Mutating a minibinder against an RNA polymerase sigma subunit

The starting design is an 89-residue minibinder whose two helices lie across an RNA polymerase sigma subunit from Erysipelotrichaceae, or possibly one domain of it.

Target: MDLEEMYEQHARQVYLYLLSLSHDAALSEDLTQETFLKASVKIRGFRHESTLSSWLCTIARNQYFDFCRGKKRDPAGDGSLVLQGMDDPRDLRVFACLHKLPEPYREIVWLRVYGLLSFAEIAEIFCRSESWSRVMYHRGRCRLRELWEREWEEDCHD

Starting design: RARERLRRIREELRPLWREQLREAAEELLFLIQTARRRRRGAGGDEEERERVEIEADDEFEAGLERMQRAADRAFQRQARAVRRRLRRR

Computed backbone of the complex, before any changes:
């Protein structure tokens, strides 16, 4: 599989995962490209026990943390959202709630829903059991719903 | 050079990235709005309730997963078309 085919098949998944970490659409596009460039070098020596999706997401996560170290930036971010091209107030509100979701819940919800990773694949990324990933996903959904309902109640009082 | 080839593909796919961001927001909102509300004041075992809720979520997840796989296949088809266009130069 050449670089461009690998990108075609997996870039959506990697992009959305990086977005969950960075909350920055432009940065996520840049890091997606860097992830696939690094993967193309590493793929020749990789005879792996993990899925390609899990492997790529692990590289992407490392790329993001390396970026943060180089910029002396907290990987959890600074609380801001940089979502270029998103103008709908409802969409911004949804992502604002997601931004308030603590880790590991935020990563796991994104990986499951948008990365389409199985709970076993998510467990590989976090070096945990499959059952752990199921429980964290469930709790993450519950917390996200609570955050959303709190924002709704605040709008009603305003 | 691989970097330049990917950069061209990324630039051609940028409208699709923005579409993916909007779709992600819509589907996340759908996930929030259709999630079961947790019942308050139930006198049962919280661990048993959590287990039941996780099991109930599986049917909902199957539907959401089908929608997301369709979106993923649509993206891949468009990305393949872009790749083929750029290779014909």
């Amino acid at each position: 599989m050449d670089l461009e085919e690998m990108y075609e098949q997996h870039a959506r998944q990697v992009y959305l995962y990086l977005l969950s970490l960075s909350h920055d659409a432009a940065l996520s596009e840049d890091l997606t490209q860097e992830t696939f460039l690094k993967a193309s070098v590493k793929i020749r020596g990789f005879r792996h026990e993990s899925t390609l999706s899990s492997w790529l997401c692990t590289i992407a996560r490392n790329q993001y943390f390396d970026f943060c170290r180089g910029k002396k930036r907290d990987p959890a971010g600074d609380g801001s959202l940089v979502l270029q091209g998103m103008d709908d107030p409802r969409d911004l509100r949804v992502f604002a709630c997601l931004h308030k979701l603590p880790e590991p819940y935020r990563e796991i919800v994104w990986l499951r829903v948008y990365g389409l990773l199985s709970f076993a694949e998510i467990a590989e990324i976090f070096c945990r059991s499959e059952s752990w990933s199921r429980v964290m996903y469930h709790r993450g959904r519950c917390r996200l719903r609570e955050l959303w309902e709190r924002e709704w109640e605040e709008d009603c009082h305003d | 050079r691989a970097r330049e080839r990917l950069r061209r593909i990324r630039e051609e796919l940028r409208p699709l990235w923005r579409e993916q961001l909007r779709e992600a927001a819509e589907e996340l909102l759908f996930l929030i709005q259709t999630a079961r509300r947790r019942r308050r004041g139930a006198g049962g075992d919280e661990e048993e309730r959590e287990r039941v809720e996780i099991e109930a979520d599986d049917e909902f997840e199957a539907g959401l997963e089908r929608m997301q796989r369709a979106a993923d296949r649509a993206f891949q088809r468009q990305a393949r078309a872009v790749r083929r266009r750029l290779r014909r130069r």

The binder's first helix sets L6, W17, L21, L28, L29 and I32 against largely nonpolar target surfaces, while its second helix makes many polar contacts. All structures and binding outcomes here are computed predictions, and none has been measured.

1. In the second helix, E65 pairs with target R112 and F75 rests on target R12. Would E to A at position 65 with F to L at position 75 give a better binder? No, a far worse one is predicted. The variant cannot be placed reliably, so neither mutation can be singled out.

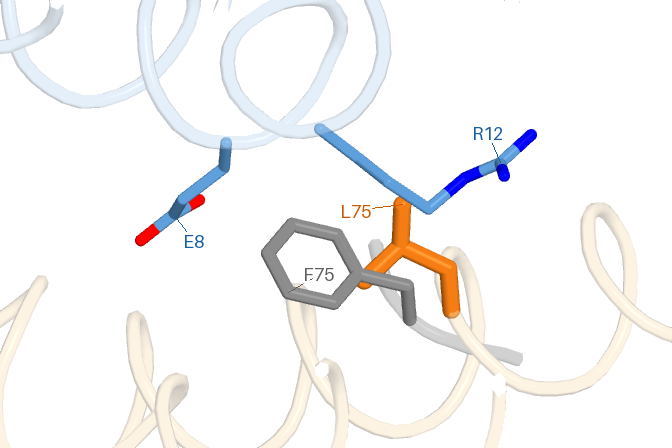
F to L at position 75 near target E8 and R12, with the old side chain gray, the new one orange and target residues blue. These views use one predicted model apiece and draw its polar contacts as dashes; the text counts only contacts that most of the models share.

2. What does R to E at position 36, where the first helix grazes target R145, do for engagement? Probably nothing. E36 lies against R145 but near the like charge of target E149, effects that may offset each other.

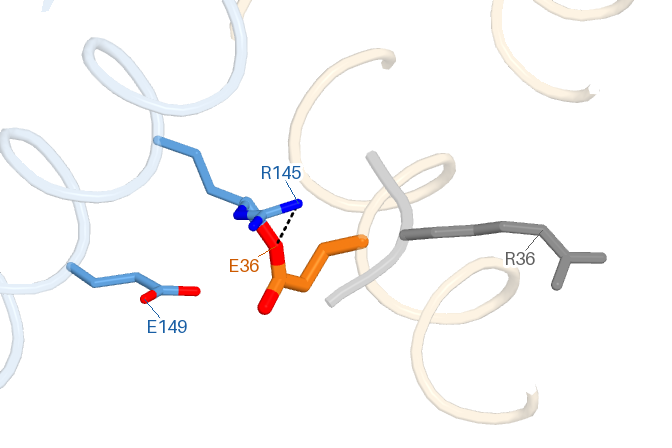
R to E at position 36, with target R145 and E149.

3. Binder L6 sits among target L3, Y7, Q33 and L37, while E50 meets target H138 and R139. Does the binder attach better after L to I at position 6 and E to I at position 50? No, it is predicted to attach less well. I6 loses L37, and I50 trades its partners, salt bridge included, for target V135. Either loss could matter.

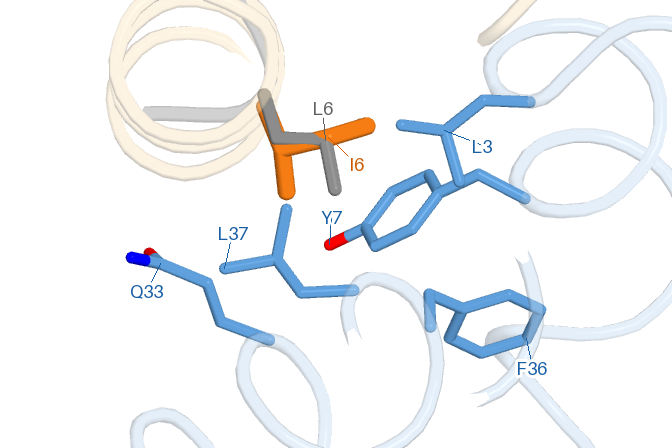
L to I at position 6, with target L3, Y7, Q33 and L37.

4. Would E to K at position 53, where the second helix hydrogen-bonds to target H138, improve the binder? No, it is predicted to be equivalent. K53 finds no lasting partner, suggesting that the bond is dispensable.

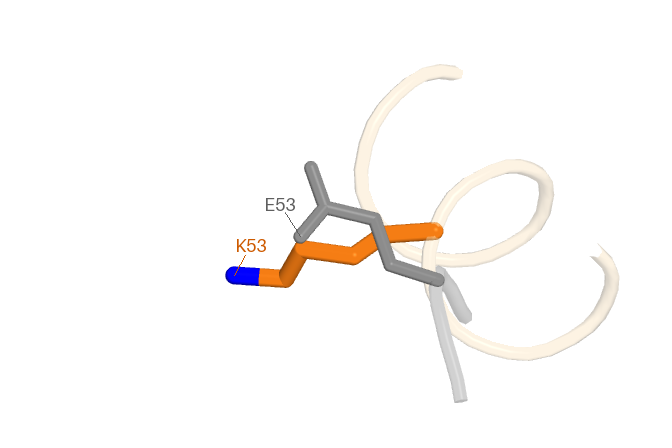
E to K at position 53, with the old binder overlaid on the new pose.

5. Binder I54 touches target V135 and H138, and F75 touches target R12. How do I to V at position 54 and F to W at position 75 affect engagement? They probably weaken it. W75 spreads over target E8, A11 and R12, but the shorter V54 loses its contacts. Lost packing or the bulkier ring may be responsible.

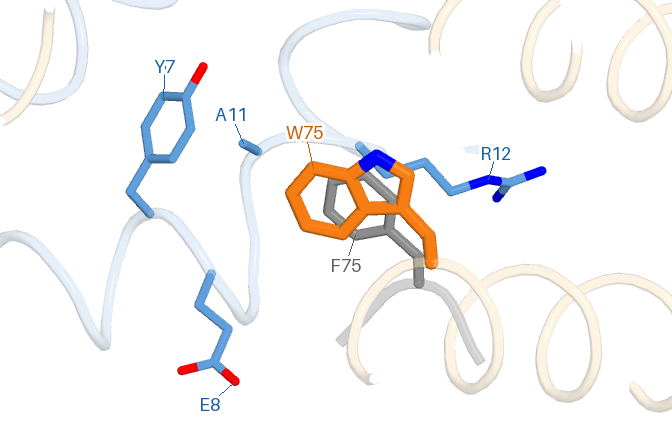
F to W at position 75, with target Y7, E8, A11 and R12.

6. Does F to Y at position 75 alone, over target R12, improve attachment? No, weaker attachment is predicted. Y75 still meets R12, but binder A24 loses its backbone hydrogen bond to target Y114. The added hydroxyl may shift how the binder sits.

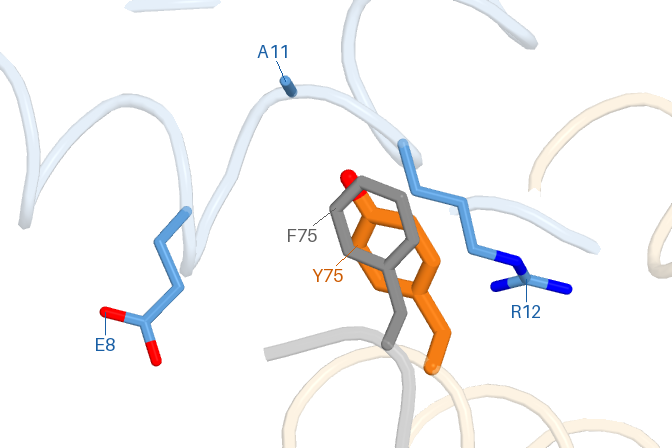
F to Y at position 75, with target E8, A11 and R12.

7. Binder R37 pairs with target E149, and E61 hydrogen-bonds to target Y137. Would R to E at position 37 with E to D at position 61 make a better binder? No, an equivalent one is expected. E37 loses contact, while D61 keeps the hydrogen bond and adds a salt bridge to target R141, perhaps compensating.

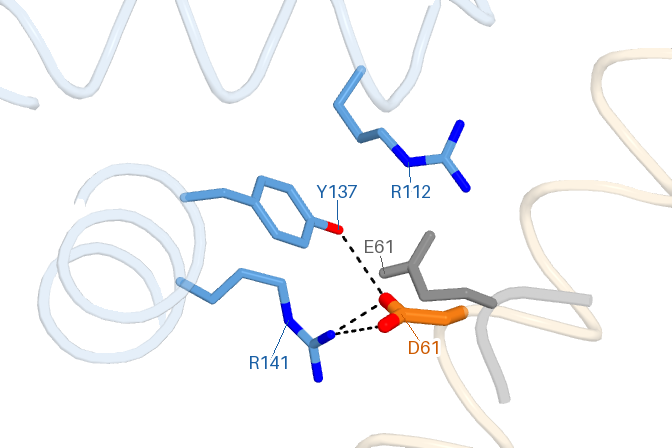
E to D at position 61, with target R112, Y137 and R141.

8. Binder I32 lies against target L144 and W148, and E50 against target H138 and R139. What follows from I to K at position 32 with E to I at position 50? Probably weaker engagement. K32 keeps W148 and pairs with target E151 but leaves L144, and I50 has no stable contact. Charge on a nonpolar patch may hurt, as may losing the R139 salt bridge.

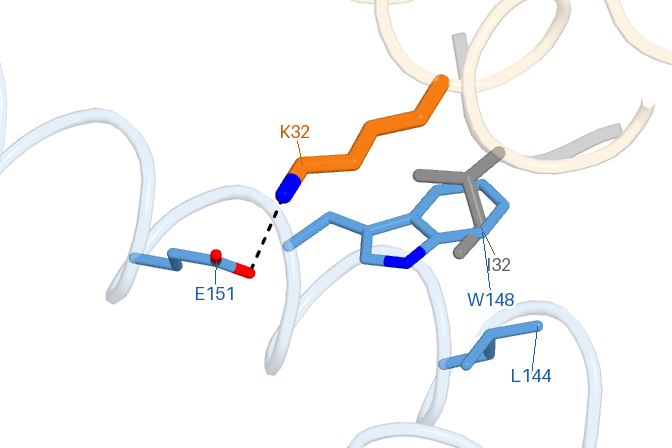
I to K at position 32, with target L144, W148 and E151.

9. Binder R36 skims target R145, and E53 bonds to target H138. Is attachment better after R to Y at position 36 and E to G at position 53? No, it is modelled as about the same. Y36 and the backbone of G53 both meet H138, possibly standing in for the glutamate.

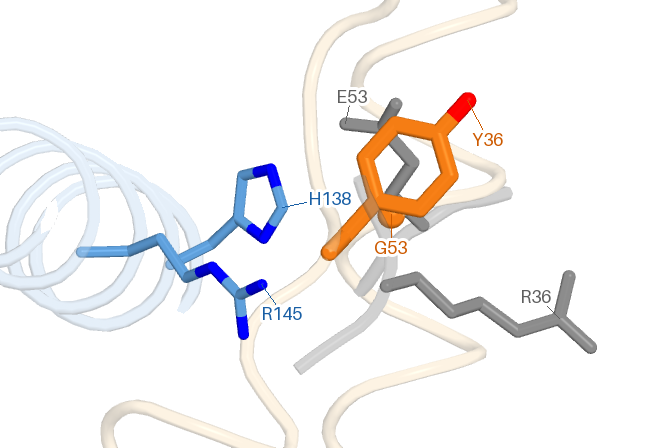
E to G at position 53 and R to Y at position 36, with target H138 and R145.

10. In the first helix, L31 leans on target R141 and R37 pairs with target E149. Would L to F at position 31 with R to L at position 37 yield a better binder? No, the prediction is far worse, with no dependable pose. Step 7 tolerates losing R37, so the larger ring at 31 is the likelier cause, though it is not tested alone.

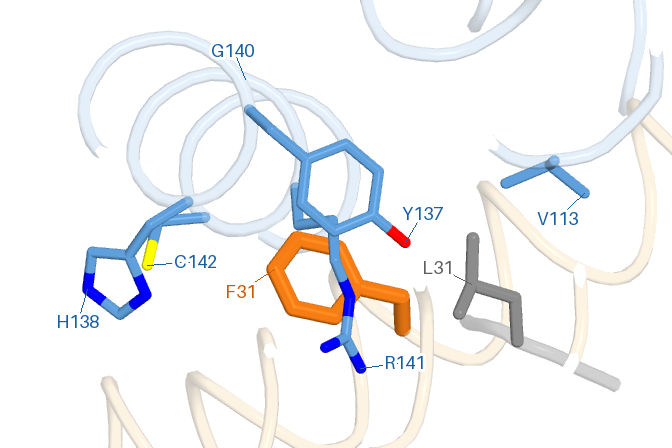
L to F at position 31, overlaid on the earlier pose near target V113, Y137 and R141.

11. Binder L28 nestles among target V94, L98 and L144, and R87 pairs with target D2 and E4. How does engagement respond to L to K at position 28 with R to L at position 87? It probably becomes far weaker. No trustworthy pose emerges, but burying a charge and removing salt bridges are both plausible costs.

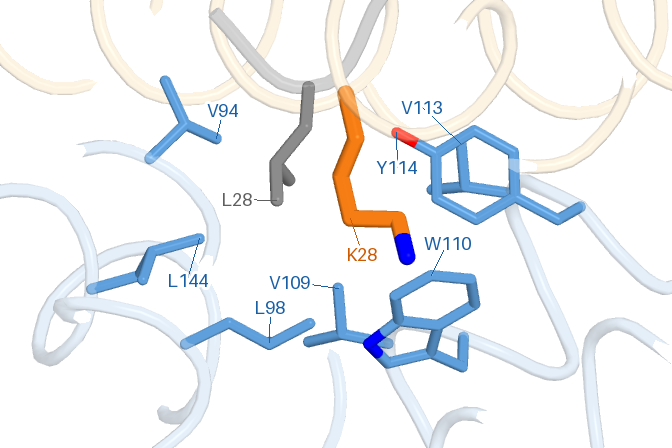
L to K at position 28, overlaid on the earlier pose near target V94, L98, Y114 and L144.

12. The starting design is still the best design so far, with I32 on target L144 and W148, and D72 on target R12 and L116. Does it attach better after I to L at position 32 and D to N at position 72? Yes, it is predicted to, and both mutations are carried forward. L32 keeps only W148, and N72 loses the R12 salt bridge, so local contacts do not explain the gain. New packing of binder L13 on target Y7 and binder L21 on target Y15 may contribute.

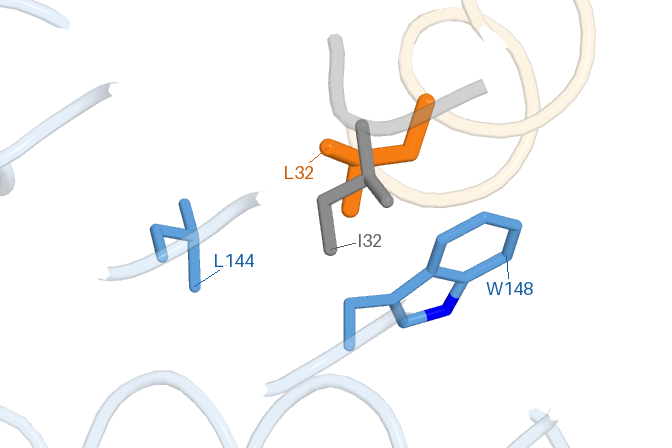
I to L at position 32, with target L144 and W148.

13. Late in the second helix, R83 touches target E4 and pairs with target E8. Would R to F at position 83 improve on the best design so far? Yes, a better binder is predicted, and the mutation stays. F83 lies against target E4, Y7 and E8, and reaching the tyrosine ring seems worth more than the salt bridge.

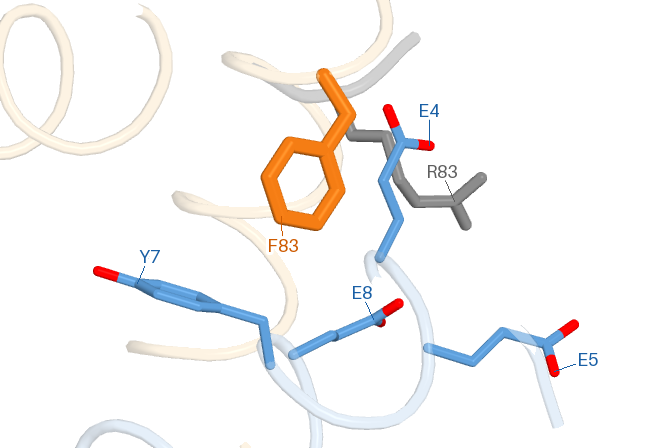
R to F at position 83, with target E4, E5, Y7 and E8.

14. Binder L29 now touches target R90, V94 and W148, and E53 pairs with target R145. What do L to F at position 29 and E to Q at position 53 mean for engagement? They probably strengthen it, and both are kept. F29 retains those contacts and adds target W152, Q53 stays against R145, and binder Q33 gains a hydrogen bond to W148. Broader packing on the tryptophans is a likely reason, though neither mutation is isolated.

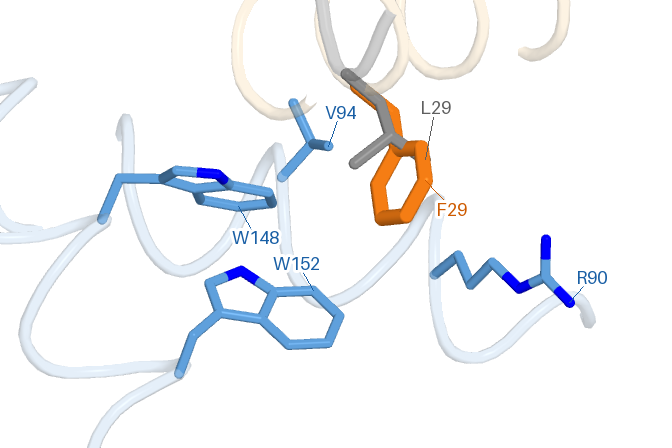
L to F at position 29, with target R90, V94, W148 and W152.

15. Does A to T at position 25, where the first helix meets target D91 and F95, help attachment? No, it is expected to attach less well than the best design so far. T25 keeps D91 but exchanges F95 for target V94, suggesting that a branched side chain fits less comfortably.

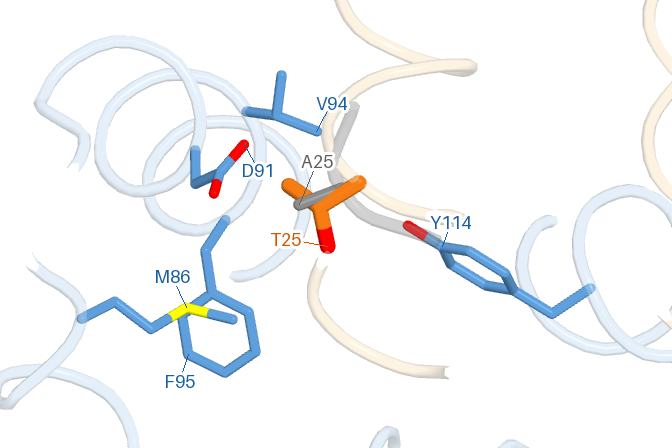
A to T at position 25, with target D91, V94 and F95.

16. Binder A24 rests on target Y114 with a backbone hydrogen bond, and Q76 contacts target E8 and Q9. Would A to E at position 24 with Q to P at position 76 give a better binder? No, a far worse one is predicted. E24 pairs with target R12 but loses the backbone bond, while P76 loses contact and may distort the second helix.

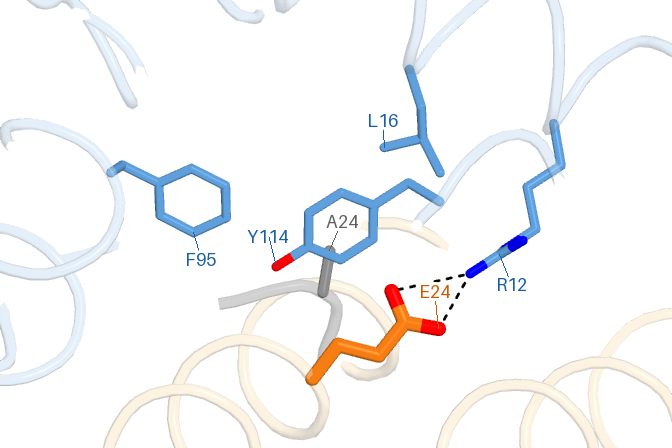
A to E at position 24, with target R12, L16, F95 and Y114.

17. What does A to E at position 24 alone, against target Y114, do to engagement? It probably weakens it. E24 again gains R12 at the expense of the backbone bond, and binder L28 loses Y114, suggesting crowding. The drop is smaller than in step 16, so the proline likely adds harm there.

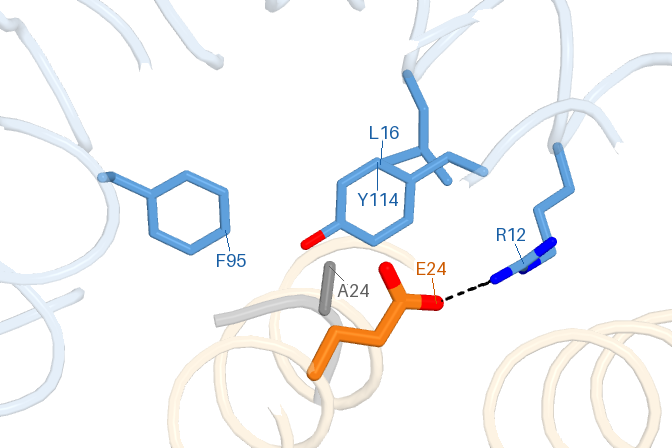
A to E at position 24 alone, with target R12, L16, F95 and Y114.

The best design overall comes from step 14 and carries F29, L32, Q53, N72 and F83. It is predicted to bind far better than the start, with a confidently modelled interface.

Final design: RARERLRRIREELRPLWREQLREAAEELFFLLQTARRRRRGAGGDEEERERVQIEADDEFEAGLERMQRAANRAFQRQARAVFRRLRRR

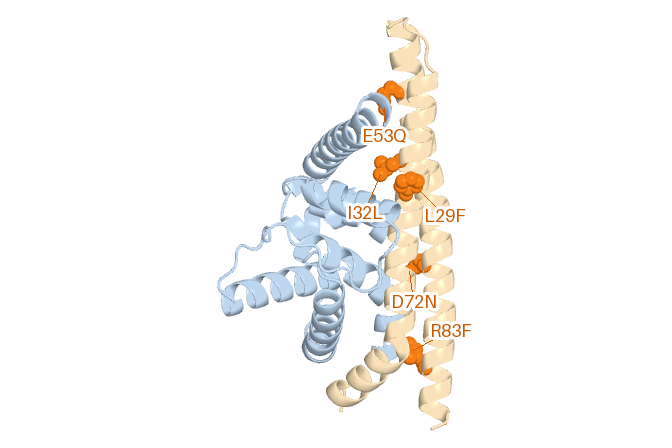
The final complex, with the target pale blue, the binder pale orange and side chains that differ from the start as orange spheres.

The predictions favor a binder whose first helix presents a nonpolar face: L6 and W17 around target Y7, L21 against target L19 and F95, and L28 against target V94 and L98. Binder F29 and L32, each introduced with another mutation, extend that face over target W148. Alanine is preferred to the larger residues tried at binder positions 24 and 25.

On the second helix, the predictions favor phenylalanine at 83 beside target Y7 and at 75 over target R12, while position 53 tolerates varied side chains. They argue against tyrosine at 75 and, less certainly because the mutations come in pairs, against lysine at 28 or 32, phenylalanine at 31, isoleucine at 50 and proline at 76. A new salt bridge does not appear to make up for disturbed packing on this target.